Substitutions in a minibinder against a Toprim domain-containing protein

The target is a Toprim domain-containing protein, or possibly one domain of it.

Target sequence: MVAPIRRRFPAHMRNPRIDLYTRKMERATRIFEDLQEQSDAGVPIIVEGRRDEAALRKLGIKGTVLCLKATGEPRFRFIERLDGSKRAILLTDFDREGGELGTWLYQELSYRGILADNQVWRKIRGLARTEVRSVEELPSFVRALEIRSKGLRP

Starting binder sequence: SKEKIKEAKKIKKNLKSLIKEFKKELKERKEEEKEKGPTKKLKKEIEDIKDFLVIMKDLLKDIEQALKEGEDDEESLQELILIYEDIIDIMQ

Modelled complex:
């Protein structure tokens, strides 16, 4: 539901941009805390390359990260490395090609009885849609939100 | 998520109306400042209107892009809707 347009000039105690960035930072924090909890519980995270893995390490992720493109192996060999896993988190690039790759991974893992999670991917894309194209860029995005939420310029 | 797309289109329309209204209010405040000189209250009002215009224009760009791409991902559209709701709440 969309609130009606107000005619009164807004009077409030806080800067509207800082307030918005604070709210976005809170949502980002919840997303990454959830990701970290799943990773700490042993759920592997699938990314495209080693720079994406490095970005996750900067964000405090310490669990298993598998890089789809790191070894040049055929994709079926990569999928075989997940045999025996019950769950996997998909974090491909946030552009169209990355989304298509993620969909393919979701389907392949589901066929093998592995519960693939694309919810973190969807939440990040929604929050950072035009600012982030890959997992590699997430630390800079989070830092920019943090700086902006304190009233500073990144 | 046909329902989320419908809501996003409504938000697009509302944002365009709000941006037009706030541009008019900004012009009026800047004219008052030229005529009567700056005050703390007037300077703050101008700054707040500018801030709302920035965040509303940014959201409009994101919503237009999502609608152009045929975005039907419920979580992604829901995040844009939440941002709109935040802006409206901050405005009140």
């Amino acid at each position: 539901m969309v609130a009606p347009i107000r005619r009164r000039f807004p009077a409030h105690m806080r800067n509207p941009r800082i307030d918005l960035y604070t709210r976005k930072m809170e949502r980002a924090t919840r997303i990454f805390e959830d990701l970290q909890e799943q990773s700490d519980a042993g759920v592997p995270i699938i990314v495209e390359g080693r720079r994406d893995e490095a970005a996750l390490r900067k964000l405090g992720i310490k669990g298993t990260v598998l890089c789809l493109k790191a070894t040049g192996e055929p994709r079926f060999r990569f999928i075989e490395r997940l045999d025996g896993s019950k769950r996997a988190i998909l974090l491909t690039d946030f552009d169209r090609e990355g989304g298509e790759l993620g969909t393919w991974l979701y389907q392949e893992l589901s066929y093998r009885g592995i519960l693939a999670d694309n919810q973190v991917w969807r939440k990040i894309r929604g929050l950072a849609r035009t600012e982030v194209r890959s997992v590699e860029e997430l630390p800079s995005f989070v830092r920019a939100l943090e700086i902006r939420s304190k009233g500073l310029r990144p | 998520s046909k329902e989320k797309i419908k809501e996003a289109k409504k938000i697009k329309k509302n944002l365009k109306s709000l941006i037009k209204e706030f541009k008019k209010e900004l012009k009026e405040r800047k004219e008052e400042e030229k005529e009567k000189g700056p005050t703390k209250k007037l300077k703050k009002e101008i700054e707040d209107i500018k801030d709302f215009l920035v965040i509303m224009k940014d959201l409009l760009k994101d919503i237009e892009q999502a609608l152009k791409e045929g975005e039907d991902d419920e979580e992604s559209l829901q995040e844009l809707i939440l941002i709109y709701e935040d802006i409206i709440d901050i405005m009140q």

All structures and binding outcomes described here are computed predictions, with no experimental measurement behind them.

1. D48Q is predicted to strengthen binding. In binder helix 2, Asp48 lies against target Pro16, whereas the longer, neutral glutamine reaches target Met13. Binder Glu21, Phe22 and Glu25 also gain contacts with target Arg7, so the benefit may come partly from better seating of helix 1. This variant becomes the incumbent.

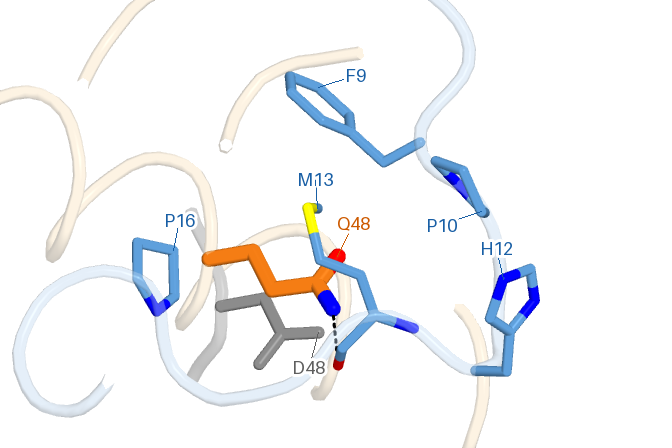
D48Q, with the old side chain in gray, the new one in orange and target residues, including Met13 and Pro16, in blue. Dashes in these pictures mark polar contacts in a single prediction; the text follows the consensus of the predictions, so the two can differ.

2. I83M with I90L, both in helix 3, is computed to be unfavorable. Binder residue 83 moves from target Lys24 to Leu20, while the leucine keeps the isoleucine's partners. Hydrogen bonds to target Arg7 and Thr130 disappear elsewhere. Neither substitution can be blamed alone, and both are discarded.

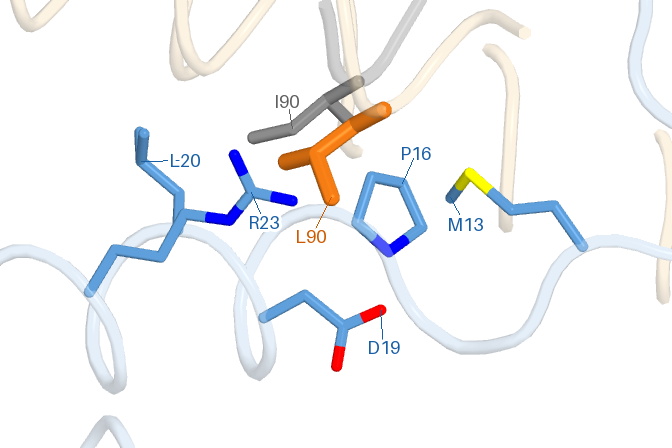
I90L among target Pro16, Asp19, Leu20 and Arg23.

3. K44Y leaves predicted binding about the same. The helix 2 lysine only grazes the target, while tyrosine lies along target Phe9, Pro10 and Ala11 and hydrogen-bonds to that loop's backbone. Binder Gln48 loses target Met13, however, which may help cancel the gain. The incumbent stands.

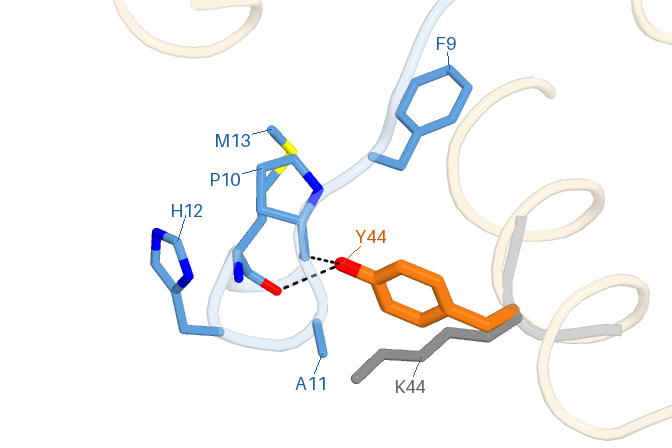
K44Y beside the target stretch from Phe9 to Met13.

4. Together, K61T and I90L are predicted to weaken binding. Threonine gives up the lysine's marginal contact with target Thr130, and binder Leu90 no longer reaches target Arg23. Both pairs containing I90L are rejected, which casts suspicion on leucine's different branching without isolating it.

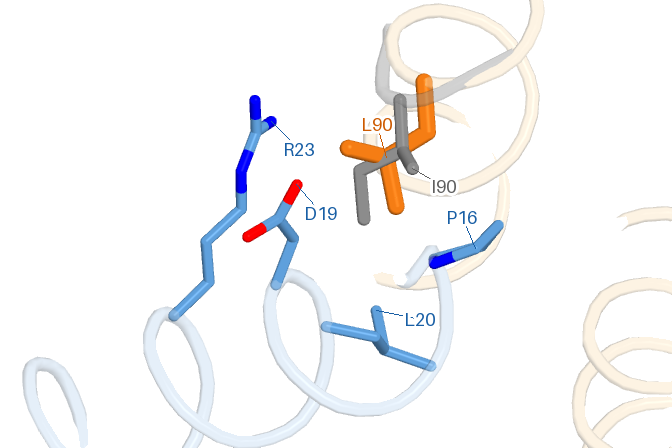
I90L with target Pro16, Asp19, Leu20 and Arg23.

5. D51Y with I55W is predicted to weaken binding greatly. In the incumbent's helix 2, Asp51 hydrogen-bonds to target Asn15, and Ile55 rests against target Pro16, Arg17 and Leu20. The variant cannot be placed reliably on the target, so crowding by the aromatic rings is only a plausible explanation. Neither is kept.

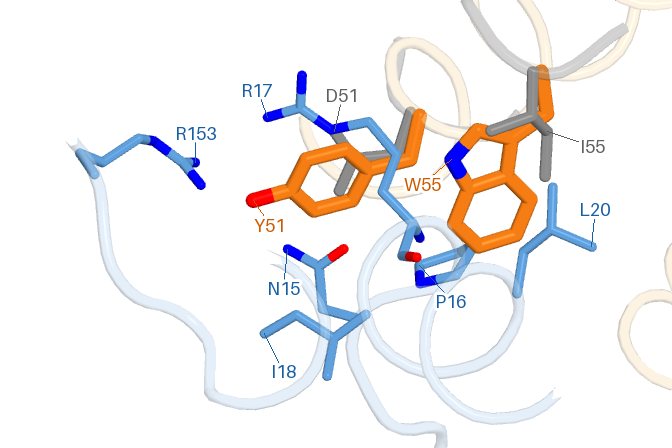
D51Y and I55W laid onto the earlier design's pose, near target Asn15, Pro16, Arg17 and Leu20.

6. The pair I55V and D58I is computed to be favorable. The smaller valine still meets target Pro16, Arg17 and Leu20, and binder Ile58 adds a nonpolar contact with target Leu20 where aspartate had no stable partner. Binder Gln48 exchanges target Met13 for a hydrogen bond to the target Pro10 backbone, suggesting that helix 2 settles differently. Both substitutions enter the incumbent.

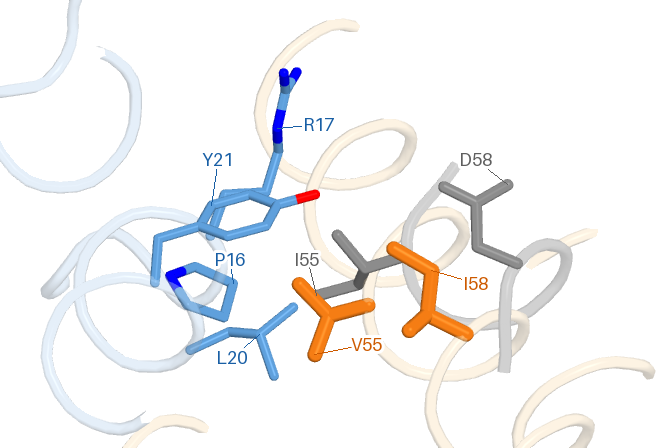
I55V and D58I facing target Pro16, Arg17, Leu20 and Tyr21.

7. The reversion V55I is predicted to weaken binding sharply. Isoleucine touches the same target residues as valine, but binder Ile58 loses target Leu20 and binder Asp62 loses its salt bridge to target Lys24. One extra carbon apparently holds the neighboring helical turns away from the target. Valine stays.

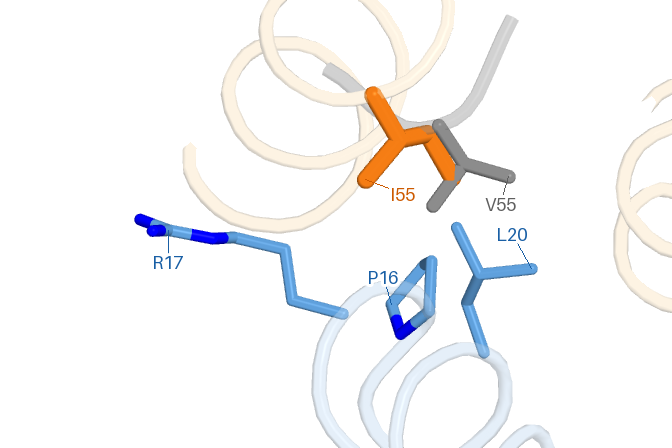
V55I against target Pro16, Arg17 and Leu20.

8. Combining L18E with A66E is computed to be unfavorable. The glutamates, in helices 1 and 2, turn glancing contacts into salt bridges with target Arg7 and Arg129, while binder Glu21 loses its own bridge to that Arg7. These contacts do not readily explain the result; the replaced nonpolar residues may support the binder's fold. The pair is dropped.

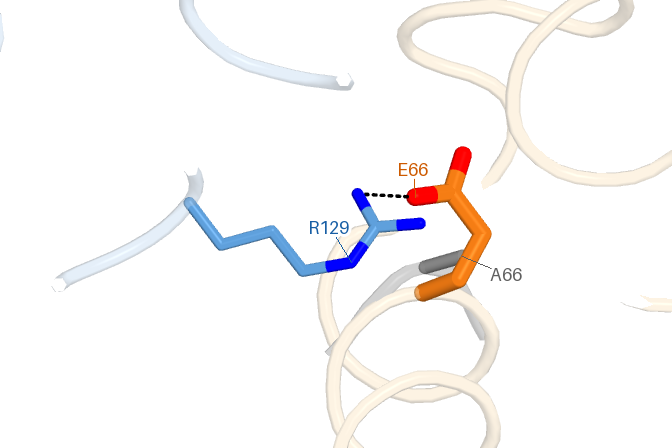
A66E next to target Arg129.

9. Q48W with E69D is predicted to weaken binding. Tryptophan spreads over target Phe9, Met13 and Pro16 and bonds to the backbone of target Arg14 instead of Pro10, while aspartate pairs with target Arg125 and Arg129. Binder Phe52 loses target Phe9 and Met13, so the indole may displace a useful neighbor, although its effect is not isolated. The incumbent is retained.

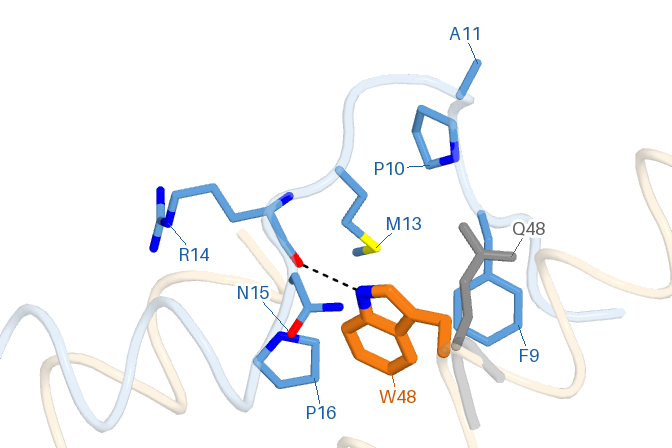
Q48W with target Phe9, Pro10, Met13, Arg14 and Pro16.

10. In helix 3, E79R plus L82G is computed to be unfavorable. The new arginine puts positive charge beside target Arg27, and glycine removes the leucine's contact with target Arg23. Repulsion, lost packing and a less stable helix could each contribute. Neither substitution is adopted.

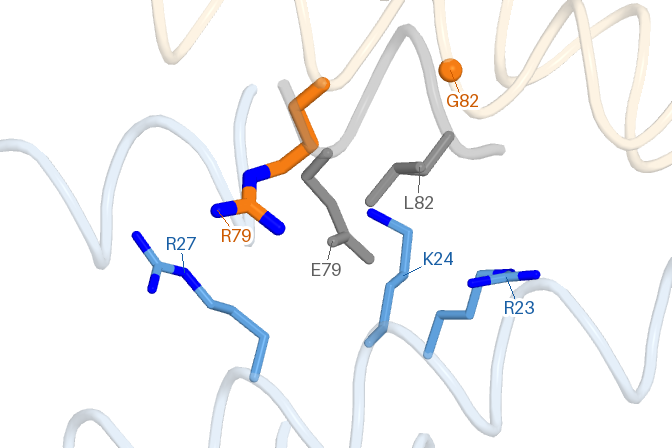
E79R and L82G opposite target Arg23, Lys24 and Arg27.

11. E69Y is computed to be roughly neutral. The helix 2 glutamate's salt bridge to target Arg125 disappears, and tyrosine finds no lasting partner. That bridge may be dispensable, or new binder contacts with target Lys123 and Gly126 may compensate. The incumbent keeps Glu69.

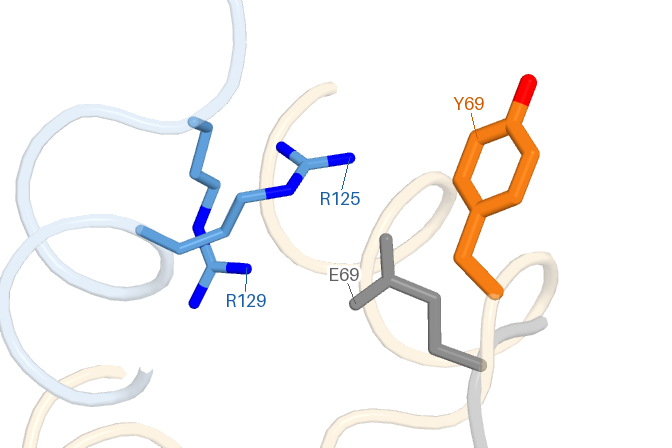
E69Y near target Arg125 and Arg129.

12. For E79Q, the prediction is much weaker binding. Glutamate lies against target Arg23 and Arg27, whereas glutamine meets target Lys123 and Gly126 in a shifted pose that costs helix 2 contacts with target Pro10, Pro16 and Leu20. Since the side chains are similar in size, negative charge probably helps position the binder. Glutamate is retained.

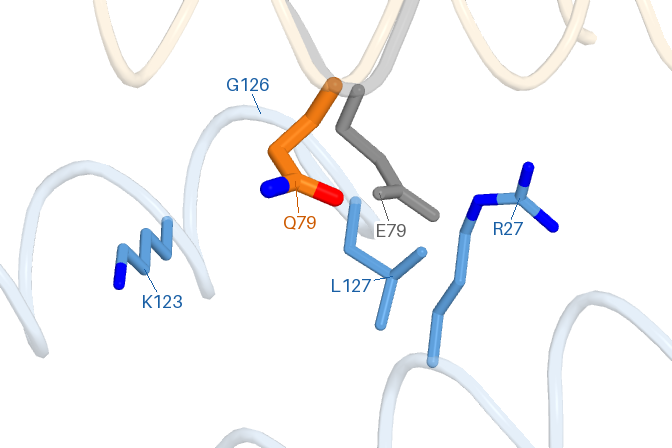
E79Q, with the old binder laid onto the new pose, near target Arg27, Lys123 and Gly126.

13. S76N with L82E is predicted to strengthen binding. In helix 3, asparagine preserves the serine's hydrogen bond to target Arg27 and also reaches the backbone of target Arg122. Glutamate replaces a nonpolar contact with a salt bridge to target Arg23. Both seem suited to this basic surface, though their contributions cannot be separated. The variant becomes the incumbent.

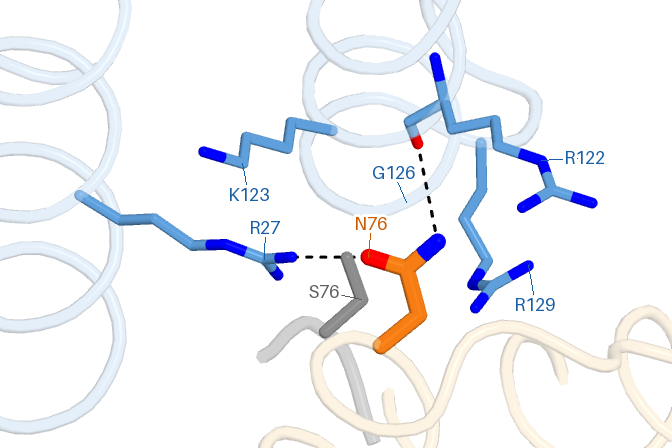
S76N among target Arg27, Arg122, Lys123 and Gly126.

14. L80K is computed to be unfavorable. The helix 3 leucine only brushes target Arg129; lysine hydrogen-bonds to the backbone of target Gly126 but approaches target Lys24. Repulsion, or loss of the leucine's packing within the binder, may outweigh the new bond. Leucine stays.

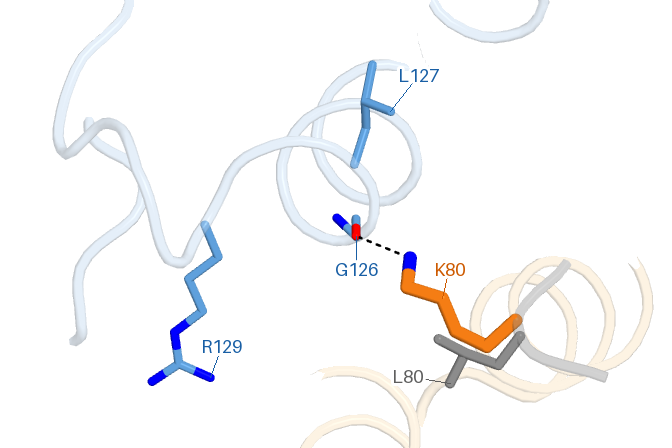
L80K beside target Gly126, Leu127 and Arg129.

15. V55F is predicted to weaken binding severely. The ring leaves the valine's place at target Pro16 and Arg17 and lies against target Leu20 and Tyr21. The binder shifts, and its Gln48 loses target Phe9 and Pro10. As with isoleucine, the site appears too tight for added bulk, and the variant is rejected.

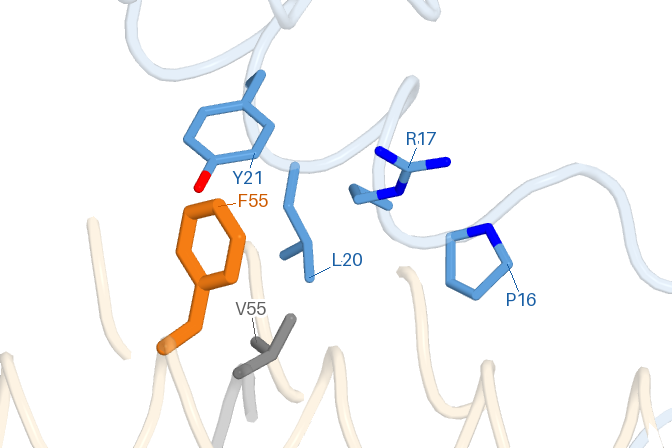
V55F with target Pro16, Arg17, Leu20 and Tyr21.

16. The reversion I58D makes little difference to predicted binding. Aspartate gives up target Leu20 and sits near the like-charged target Glu131, with no evident penalty. This suggests that valine supplies most of the benefit of the earlier I55V and D58I pair. The incumbent keeps Ile58.

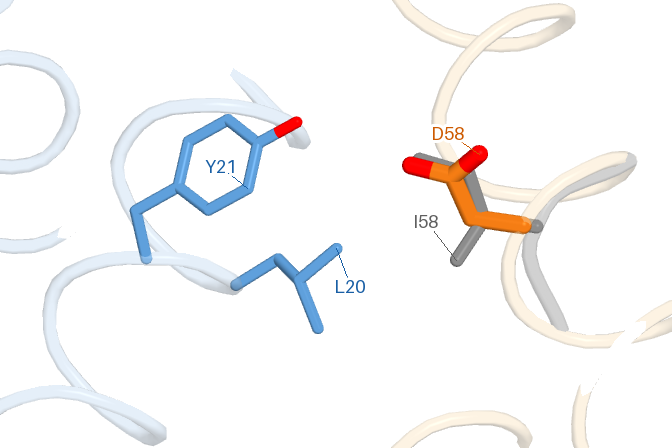
I58D near target Leu20 and Tyr21.

17. With Q48M, predicted binding is essentially unchanged. Methionine cannot make the glutamine's hydrogen bond to target Pro10, but it keeps target Phe9 and extends over Met13, Asn15 and Pro16. Broader packing seemingly offsets the lost bond. Glutamine remains in the incumbent.

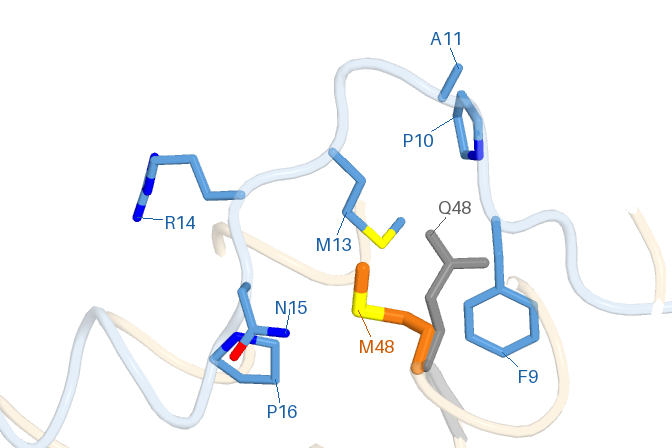
Q48M alongside target Phe9, Pro10, Met13, Asn15 and Pro16.

18. F52K together with E71L is computed to be unfavorable. In helix 2, phenylalanine covers target Phe9, Met13 and Pro16, while lysine scarcely reaches the proline. Leucine removes the binder loop's salt bridge to target Arg129. The pose changes and helix 1 loses contacts with target Arg7 and Phe9. Either substitution could be responsible, and neither is kept.

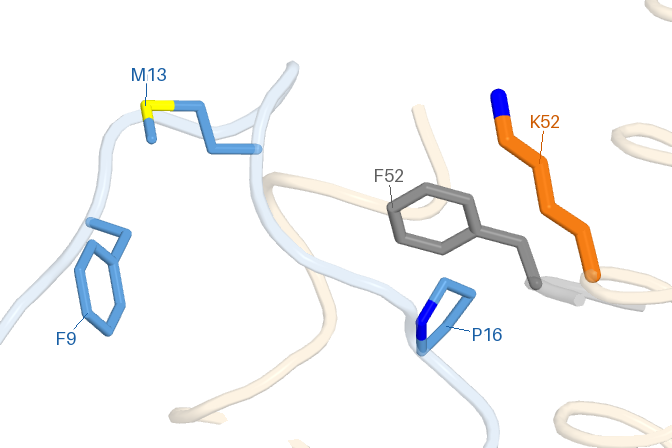
F52K facing target Phe9, Met13 and Pro16.

The best design overall is variant 13, which carries D48Q, I55V, D58I, S76N and L82E. It is predicted to bind far more strongly than the starting binder, and its interface is modelled with confidence.

Final binder sequence: SKEKIKEAKKIKKNLKSLIKEFKKELKERKEEEKEKGPTKKLKKEIEQIKDFLVVMKILLKDIEQALKEGEDDEENLQELIEIYEDIIDIMQ

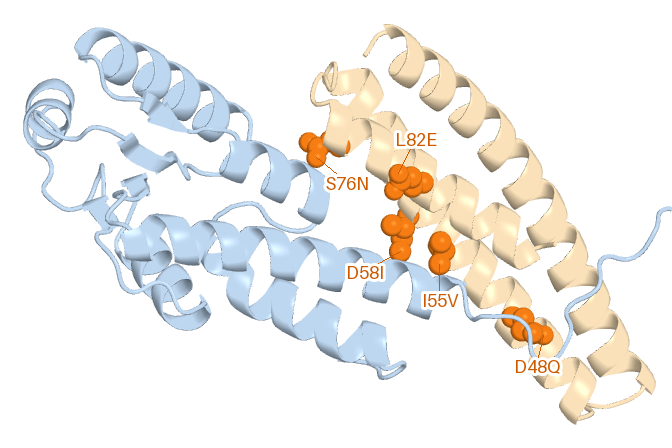
The final complex, with the target in pale blue, the binder in pale orange and side chains that differ from the start as orange spheres.

The predictions favor a binder whose helix 2 fits closely against target Pro16, Arg17 and Leu20. Binder position 55 is best served by the small, nonpolar valine, while position 58 accepts isoleucine or aspartate. At binder position 48, glutamine or methionine suits the target loop around Phe9. Binder Asp51, Phe52 and Ile90 also line this region and seem worth preserving, although they are changed only in paired substitutions.

Along helix 3, the predictions favor acidic and polar side chains facing target Arg23, Arg27 and Arg122. The evidence is clearest for binder Glu79, with Asn76 and Glu82 supported as a pair. They disfavor added bulk at binder position 55, loss of negative charge at 79 and lysine at 80. Extra salt bridges or aromatic contacts do not by themselves improve predicted binding, particularly when existing contacts are lost in exchange.